# Side-chain changes in a minibinder against Holliday junction resolvase

The target is Holliday junction resolvase: MTKTPSYVLGRAREHSLRYKLIREGWFCIRCQGSAGGMPSANIKPVDLIAVRKGAVSFIQVSKRLNDISDEERKELRRLGRKYGARPVIAYKIGNDWMMKSIR

The starting binder: QDPVVNLIKYAIDKAADPKGASSQEKLEIYESLLKLVLGAEEQTKEVKDIIKFLKERIKAQKKQVAADN

Backbone model:
Amino acid sequence: MTKTPSYVLGRAREHSLRYKLIREGWFCIRCQGSAGGMPSANIKPVDLIAVRKGAVSFIQVSKRLNDISDEERKELRRLGRKYGARPVIAYKIGNDWMMKSIR
Amino acid sequence: QDPVVNLIKYAIDKAADPKGASSQEKLEIYESLLKLVLGAEEQTKEVKDIIKFLKERIKAQKKQVAADN
């Protein structure tokens, strides 16, 4: 079976959302899988950081909303509160990106 | 125990690098990152060091914005 491995699909989703956010005016970086093998943004459970004038979001990217565990949500909220960033889960319904701010 | 420090360092590096970003866009990114770390619940030495670094980077970036205008 020649199926695309799931980690490749997850990475592609992160890139797709990153480019969408850049087109919408955000400075957006991926926090995992930094180029050149250098681990410079290894924060779990944060996949993307999006920055726009005065606003920072910590984003976890998933195929489905319920794929993000309670433990991951707790940590994302904790980091958001610690730094005043919006904790966000980004997921897809069909081909559309949904952004859910979690407390 | 402070994952945002590594993220901020990475974001600063990436903001300095993108060839498509104007000097004004880079300044706005640095200022947003500074606002984030100034809002940190705990002002550790690492956070304070990043604040100092960002303030110096912003000063330099403001000169670049002026030079580009």

Every structure and binding outcome here comes from a prediction, and nothing was measured.

## Around target Y83 and I29

The first step, A40N, reduced predicted binding. Binder A40, in the loop after helix 2, had rested against target Y83, and the asparagine variant could not be placed reliably. A polar amide may have suited that spot less well, but there were no new contacts to confirm it. The starting design remained the template, the best design so far, on which each step was built.

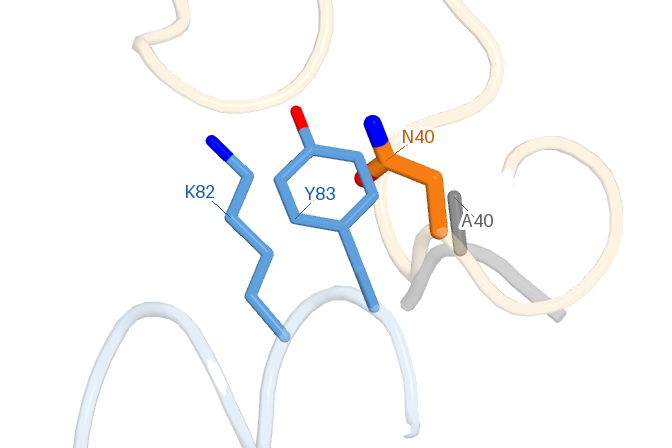
A40N laid onto the earlier pose near target K82 and Y83, with the old side chain gray, the new one orange and target residues blue. Here and below, any dashes link polar atoms that lie close in one sampled model; the text counts only contacts that most of the models share.

N69Q left predicted binding unchanged and was not kept. Neither residue at the binder's C-terminus made lasting contact with the target.

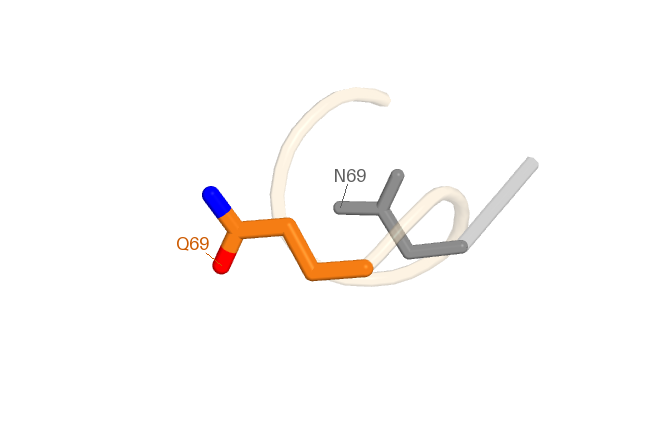
N69Q, with no target residue close enough to draw.

Y10S, in helix 1, scored level with the template. The tyrosine had covered target I29 and A41, whereas serine only grazed I29. Binder P3 lost target I43, but binder L7 picked up target I29, perhaps compensating for the missing ring.

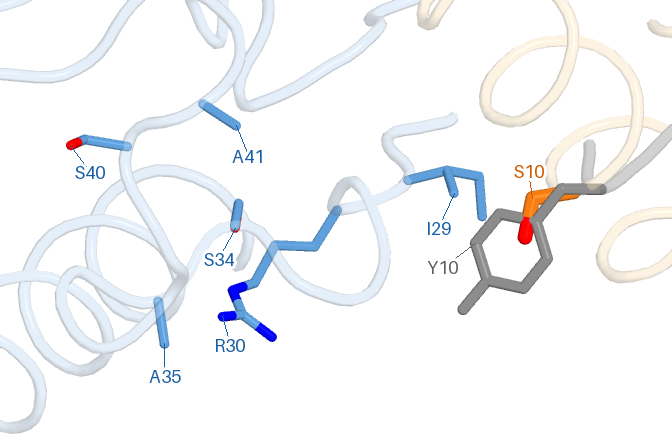
Y10S with target I29, S40 and A41.

V4A was predicted to bind worse. Binder V4, early in helix 1, had nestled against target I43, F58 and Y83, and no dependable pose emerged with alanine. The branched side chain probably filled a hydrophobic space that a methyl group could not.

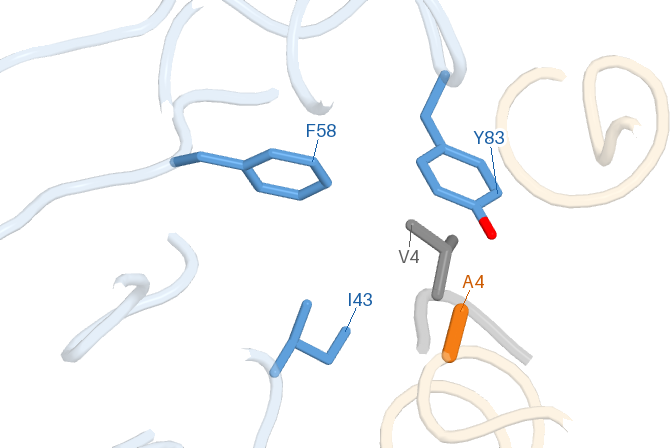
V4A with target I43, F58 and Y83.

With Y10I, predicted binding held steady. Isoleucine kept the contact with target I29 and gave up A41. Like serine, it suggested that the aromatic ring was dispensable, though the template retained Y10.

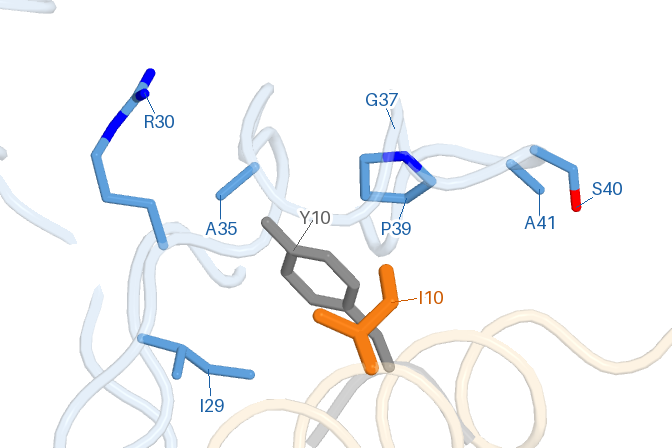
Y10I with target I29, P39 and A41.

## Helix 2, its loop and the neighboring helix 1 face

A40W improved predicted binding greatly and became the template. Tryptophan lay against target Y83, as alanine had, and added a hydrogen bond to its backbone. An indole offers both a broad surface and an NH donor, which may have outweighed the losses: binder L36 left Y83, and binder E41 lost its packing and backbone hydrogen bond with target K82.

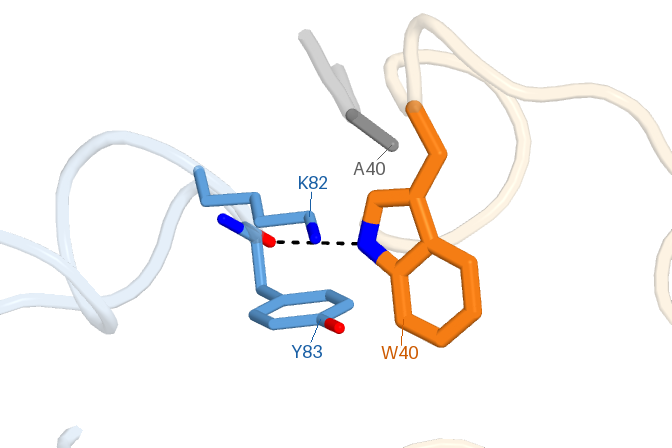
A40W with target K82 and Y83.

Next, N6D/K19L/L36F scored above the template, and all three changes were carried forward. In helix 2, L36 had touched target V56, G84 and A85, while F36 spread across G54, A55, V56 and R86. Binder D6 brushed target P39 instead of S40 and A41, and loop position 19 stayed clear of the target.

The pose also shifted. Binder V5 reached target Y83 and binder L7 reached I29 and P39, while binder P3 and L7 lost target I43 and binder K14 lost target I29. A flat ring over the target's strand was a plausible contributor, but no variant separated the three changes.

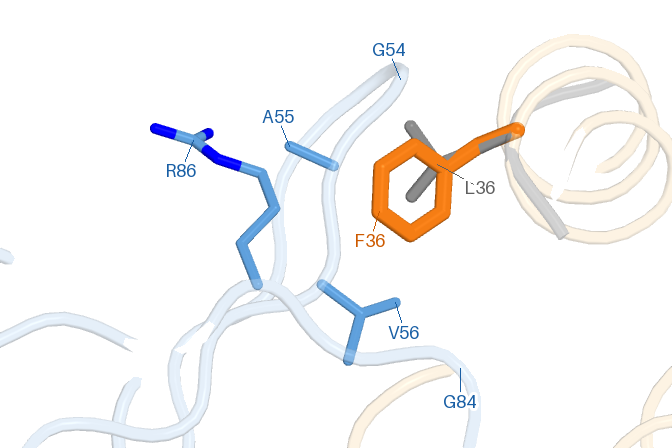
L36F with target G54, A55, V56 and R86, the old binder laid onto the new pose.

K14Y made no difference to predicted binding and was dropped. Both helix 1 side chains leaned on target F27, so lysine's aliphatic stem was apparently enough. Elsewhere, binder W40 traded hydrogen bonds to the target's G80 and R81 backbone for one to G84, and binder E41 stopped packing against R81.

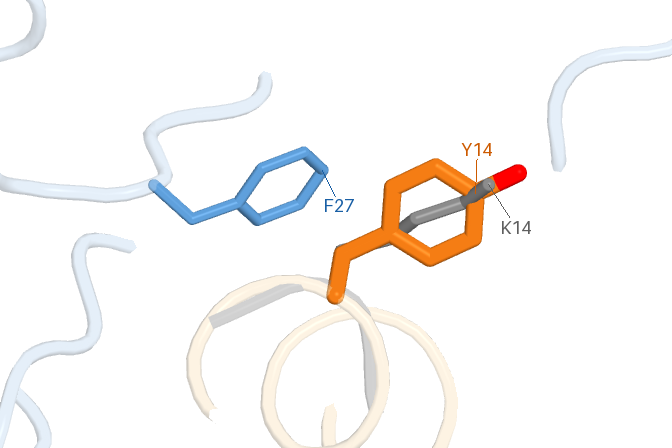
K14Y with target F27.

Predicted binding was also unmoved by E28T. Glutamate and threonine at this helix 2 position each only skimmed target K53, so the negative charge seemed to contribute little.

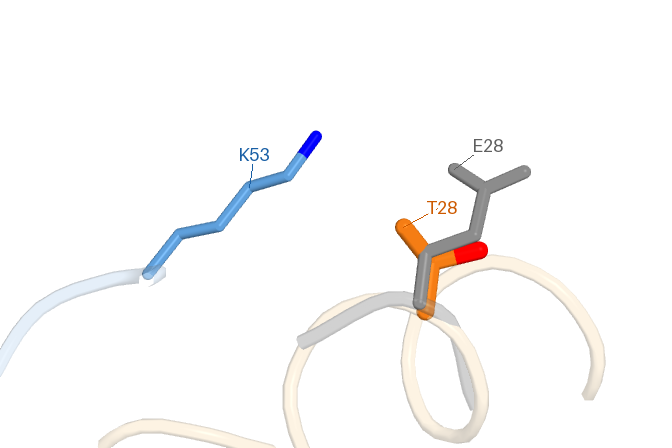
E28T with target K53.

I8A/L33D/E41Y scored far below the template. Binder I8 had sat against target F58 and Y83, binder L33 against V51, G54 and A55, and binder E41 had formed a salt bridge with R81. The variant had no credible pose. Shrinking a hydrophobic residue, putting a charge on a nonpolar patch and removing an ion pair could each have hurt, and their effects could not be separated.

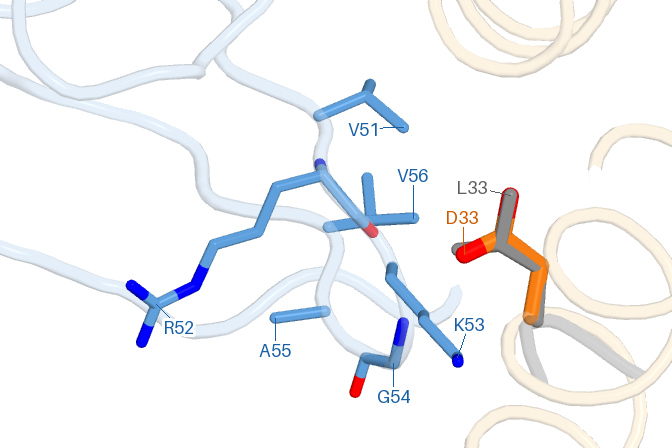
L33D laid onto the earlier pose, with target V51, G54 and A55.

W40L was predicted to bind about as well as the template, which kept W40. Tryptophan had by now covered target G80, R81, G84, A85 and R86, hydrogen bonding to the backbone of the first two. Leucine touched only G84, and binder E41 lost its salt bridge with target R81. The contacts did not explain this tolerance, though the shifted interface may have depended less on position 40.

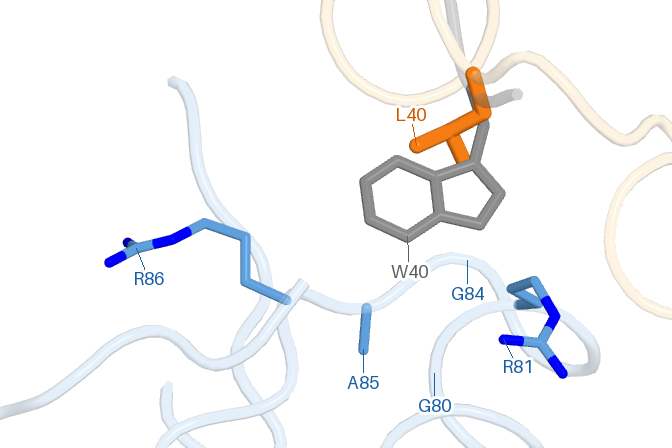
W40L with target G80, R81, G84, A85 and R86.

## The binder's N-terminal end

L7N sharply reduced predicted binding. In helix 1, binder L7 had been tucked among target I29, C31, P39 and I49, and the variant gave no trustworthy pose. Asparagine is close to leucine in size, so the likely problem was an amide among nonpolar side chains with few hydrogen-bonding partners.

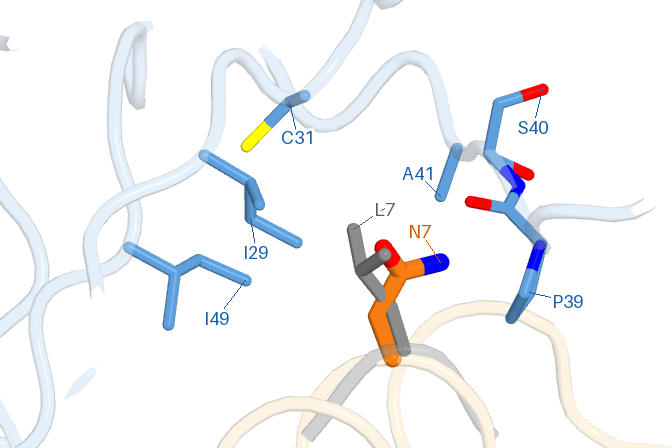
L7N laid onto the earlier pose, with target I29, C31, P39 and I49.

D2L was expected to hurt badly too. Binder D2, in the loop before helix 1, had both touched and hydrogen bonded to target Y83. Leucine made no persistent contact, and the binder adopted a different pose. The aspartate's hydrogen bond may have helped set the binder's orientation.

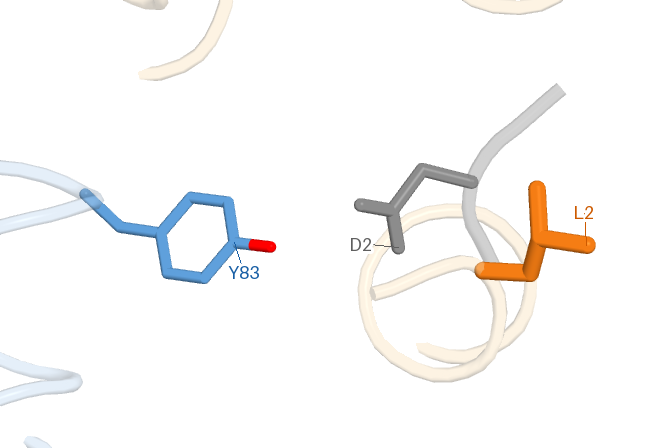
D2L with target Y83.

## Across the three helices

I29L/L33N/E42R came out even in predicted binding and was not adopted. Binder position 29 went from packing on target K53 to grazing G54. N33 kept target G54 but lost V51 and A55, and position 42 only brushed R81 either way. Binder S32 moved its hydrogen bond from the target's G54 backbone to that of K53, while binder A15 replaced Y10 on target F27. In this combination, at least, position 33 accepted a neutral polar residue.

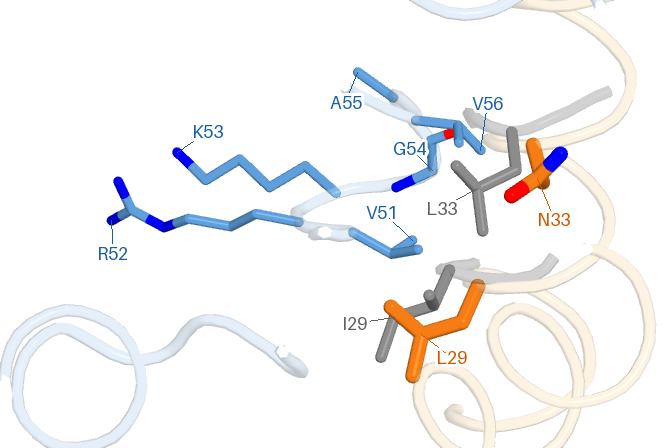
L33N and I29L with target V51, K53, G54 and A55.

V37W was predicted to bind better and became the template. Binder V37, in helix 2, had made no stable contact. Tryptophan reached target V56 and G84 and hydrogen bonded to the backbone of Y83 and G84. Glycine leaves the backbone accessible, which probably suited a large, flat ring.

Other contacts rearranged as well. Binder P3 gained target A41, D6 settled on P39, and L7 exchanged C31 and P39 for M38, while binder I29 left target K53.

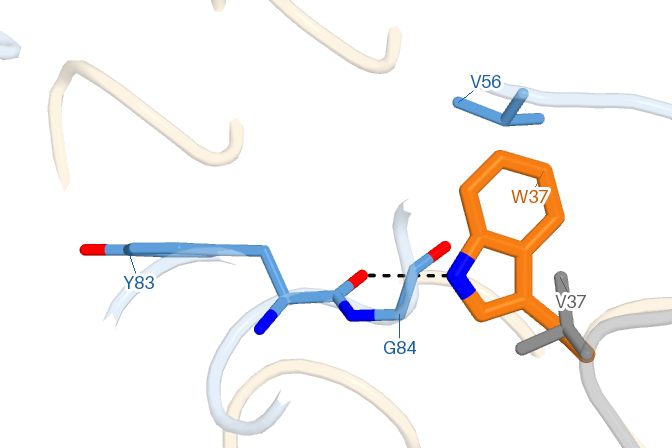
V37W with target V56, Y83 and G84.

Predicted binding fell steeply with A11K/E42L/E46Q, and no convincing pose remained. Binder A11, in helix 1, had lain against target F27, binder E42 had hardly reached R81, and binder E46, in helix 3, had packed against K82 and Y83 with a salt bridge to K82. A long, charged lysine crowding the F27 surface was a reasonable suspect, but it was never tested alone.

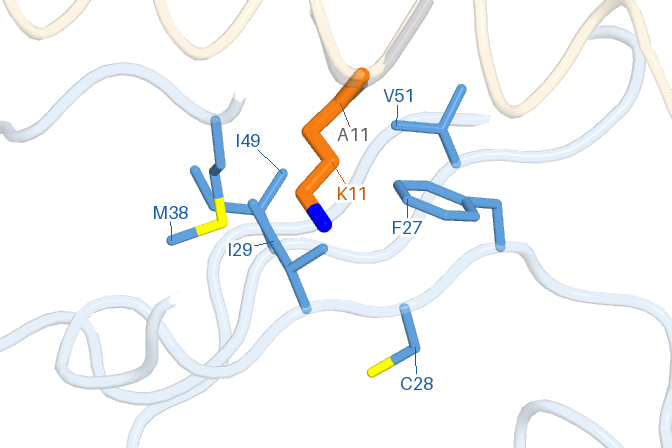
A11K laid onto the earlier pose, with target F27, I29, I49 and V51.

E46A on its own had no clear effect on predicted binding and was set aside. Alanine stayed against target Y83 but lost K82 entirely. Losing that salt bridge was therefore unlikely to explain the previous step by itself.

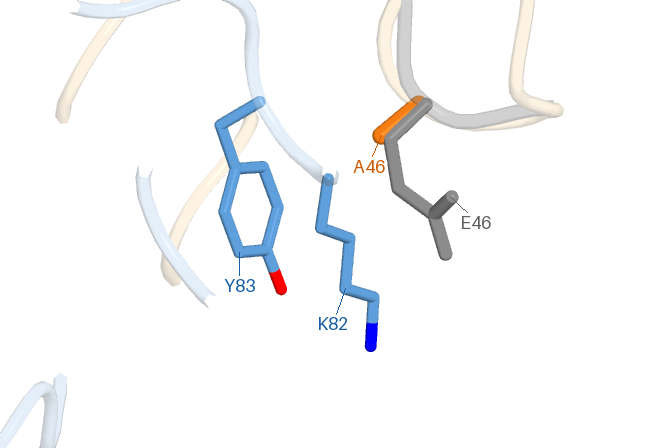
E46A with target K82 and Y83.

W40N scored alongside the template. Tryptophan's hydrogen bond to the target's R81 backbone and its packing from R81 to R86 dwindled to a faint touch on G84. Binder F36 lost its contact with G84 and W37 its hydrogen bond there, while binder I29 and L33 gained target K53 and G54. Asparagine here had reduced predicted binding in the starting design, so its effect apparently depended on the surrounding interface. W40 stayed.

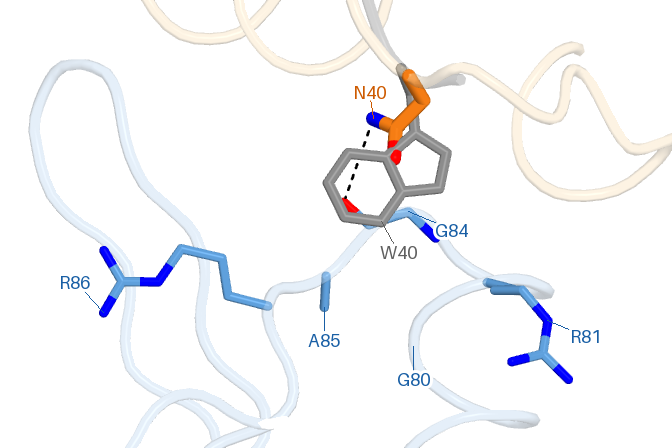
W40N with target R81, G84, A85 and R86.

K14R left predicted binding where it was and was not kept. Arginine rested on target F27 as lysine and tyrosine had, suggesting that several long side chains could serve.

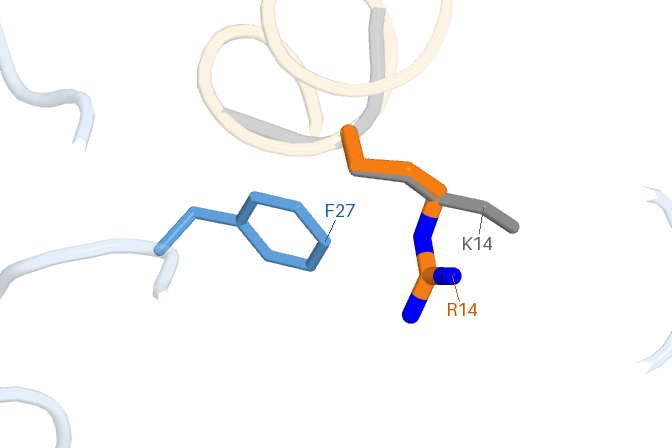
K14R with target F27.

## What this target wants from a binder

The best design carried N6D/K19L/L36F/V37W/A40W. It was predicted to bind far better than the start, with a confidently modelled interface.

Its sequence: QDPVVDLIKYAIDKAADPLGASSQEKLEIYESLLKFWLGWEEQTKEVKDIIKFLKERIKAQKKQVAADN

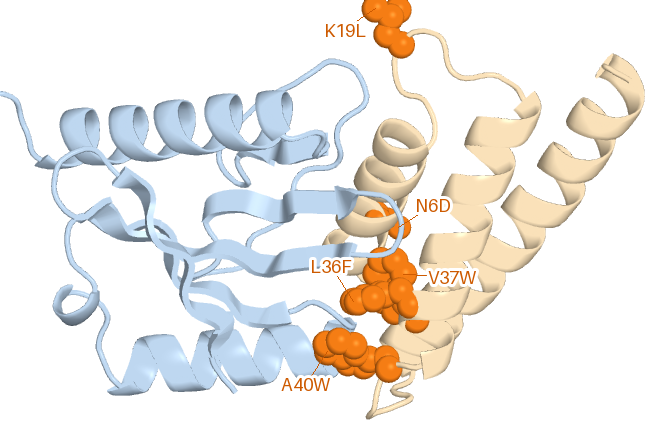
The final complex, with the target pale blue, the binder pale orange and the changed side chains as orange spheres.

The predictions favor a hydrophobic helix 1 face, with valine at binder position 4 against target I43 and Y83 and leucine at 7 against I29 and I49. They also favor aspartate at 2, hydrogen bonded to target Y83. Avoid shrinking V4, making L7 polar or making D2 nonpolar. Keeping binder I8 bulky and A11 small, and avoiding aspartate at 33, looks prudent, although that evidence came only from combined changes.

Around target V56 and the stretch from R81 to R86, the predictions favor large aromatics, especially ones able to hydrogen bond to exposed backbone. Tryptophan at binder positions 37 and 40 each improved predicted binding as a single change, though W40 was replaceable in later templates. F36 fits the pattern but was never isolated.

Binder positions 10, 14, 28, 46 and 69 tolerated their single changes, and the salt bridges to target R81 and K82 could each be lost without a predicted cost. Nonpolar packing and the polar contact at Y83 appear to matter more than charge pairing.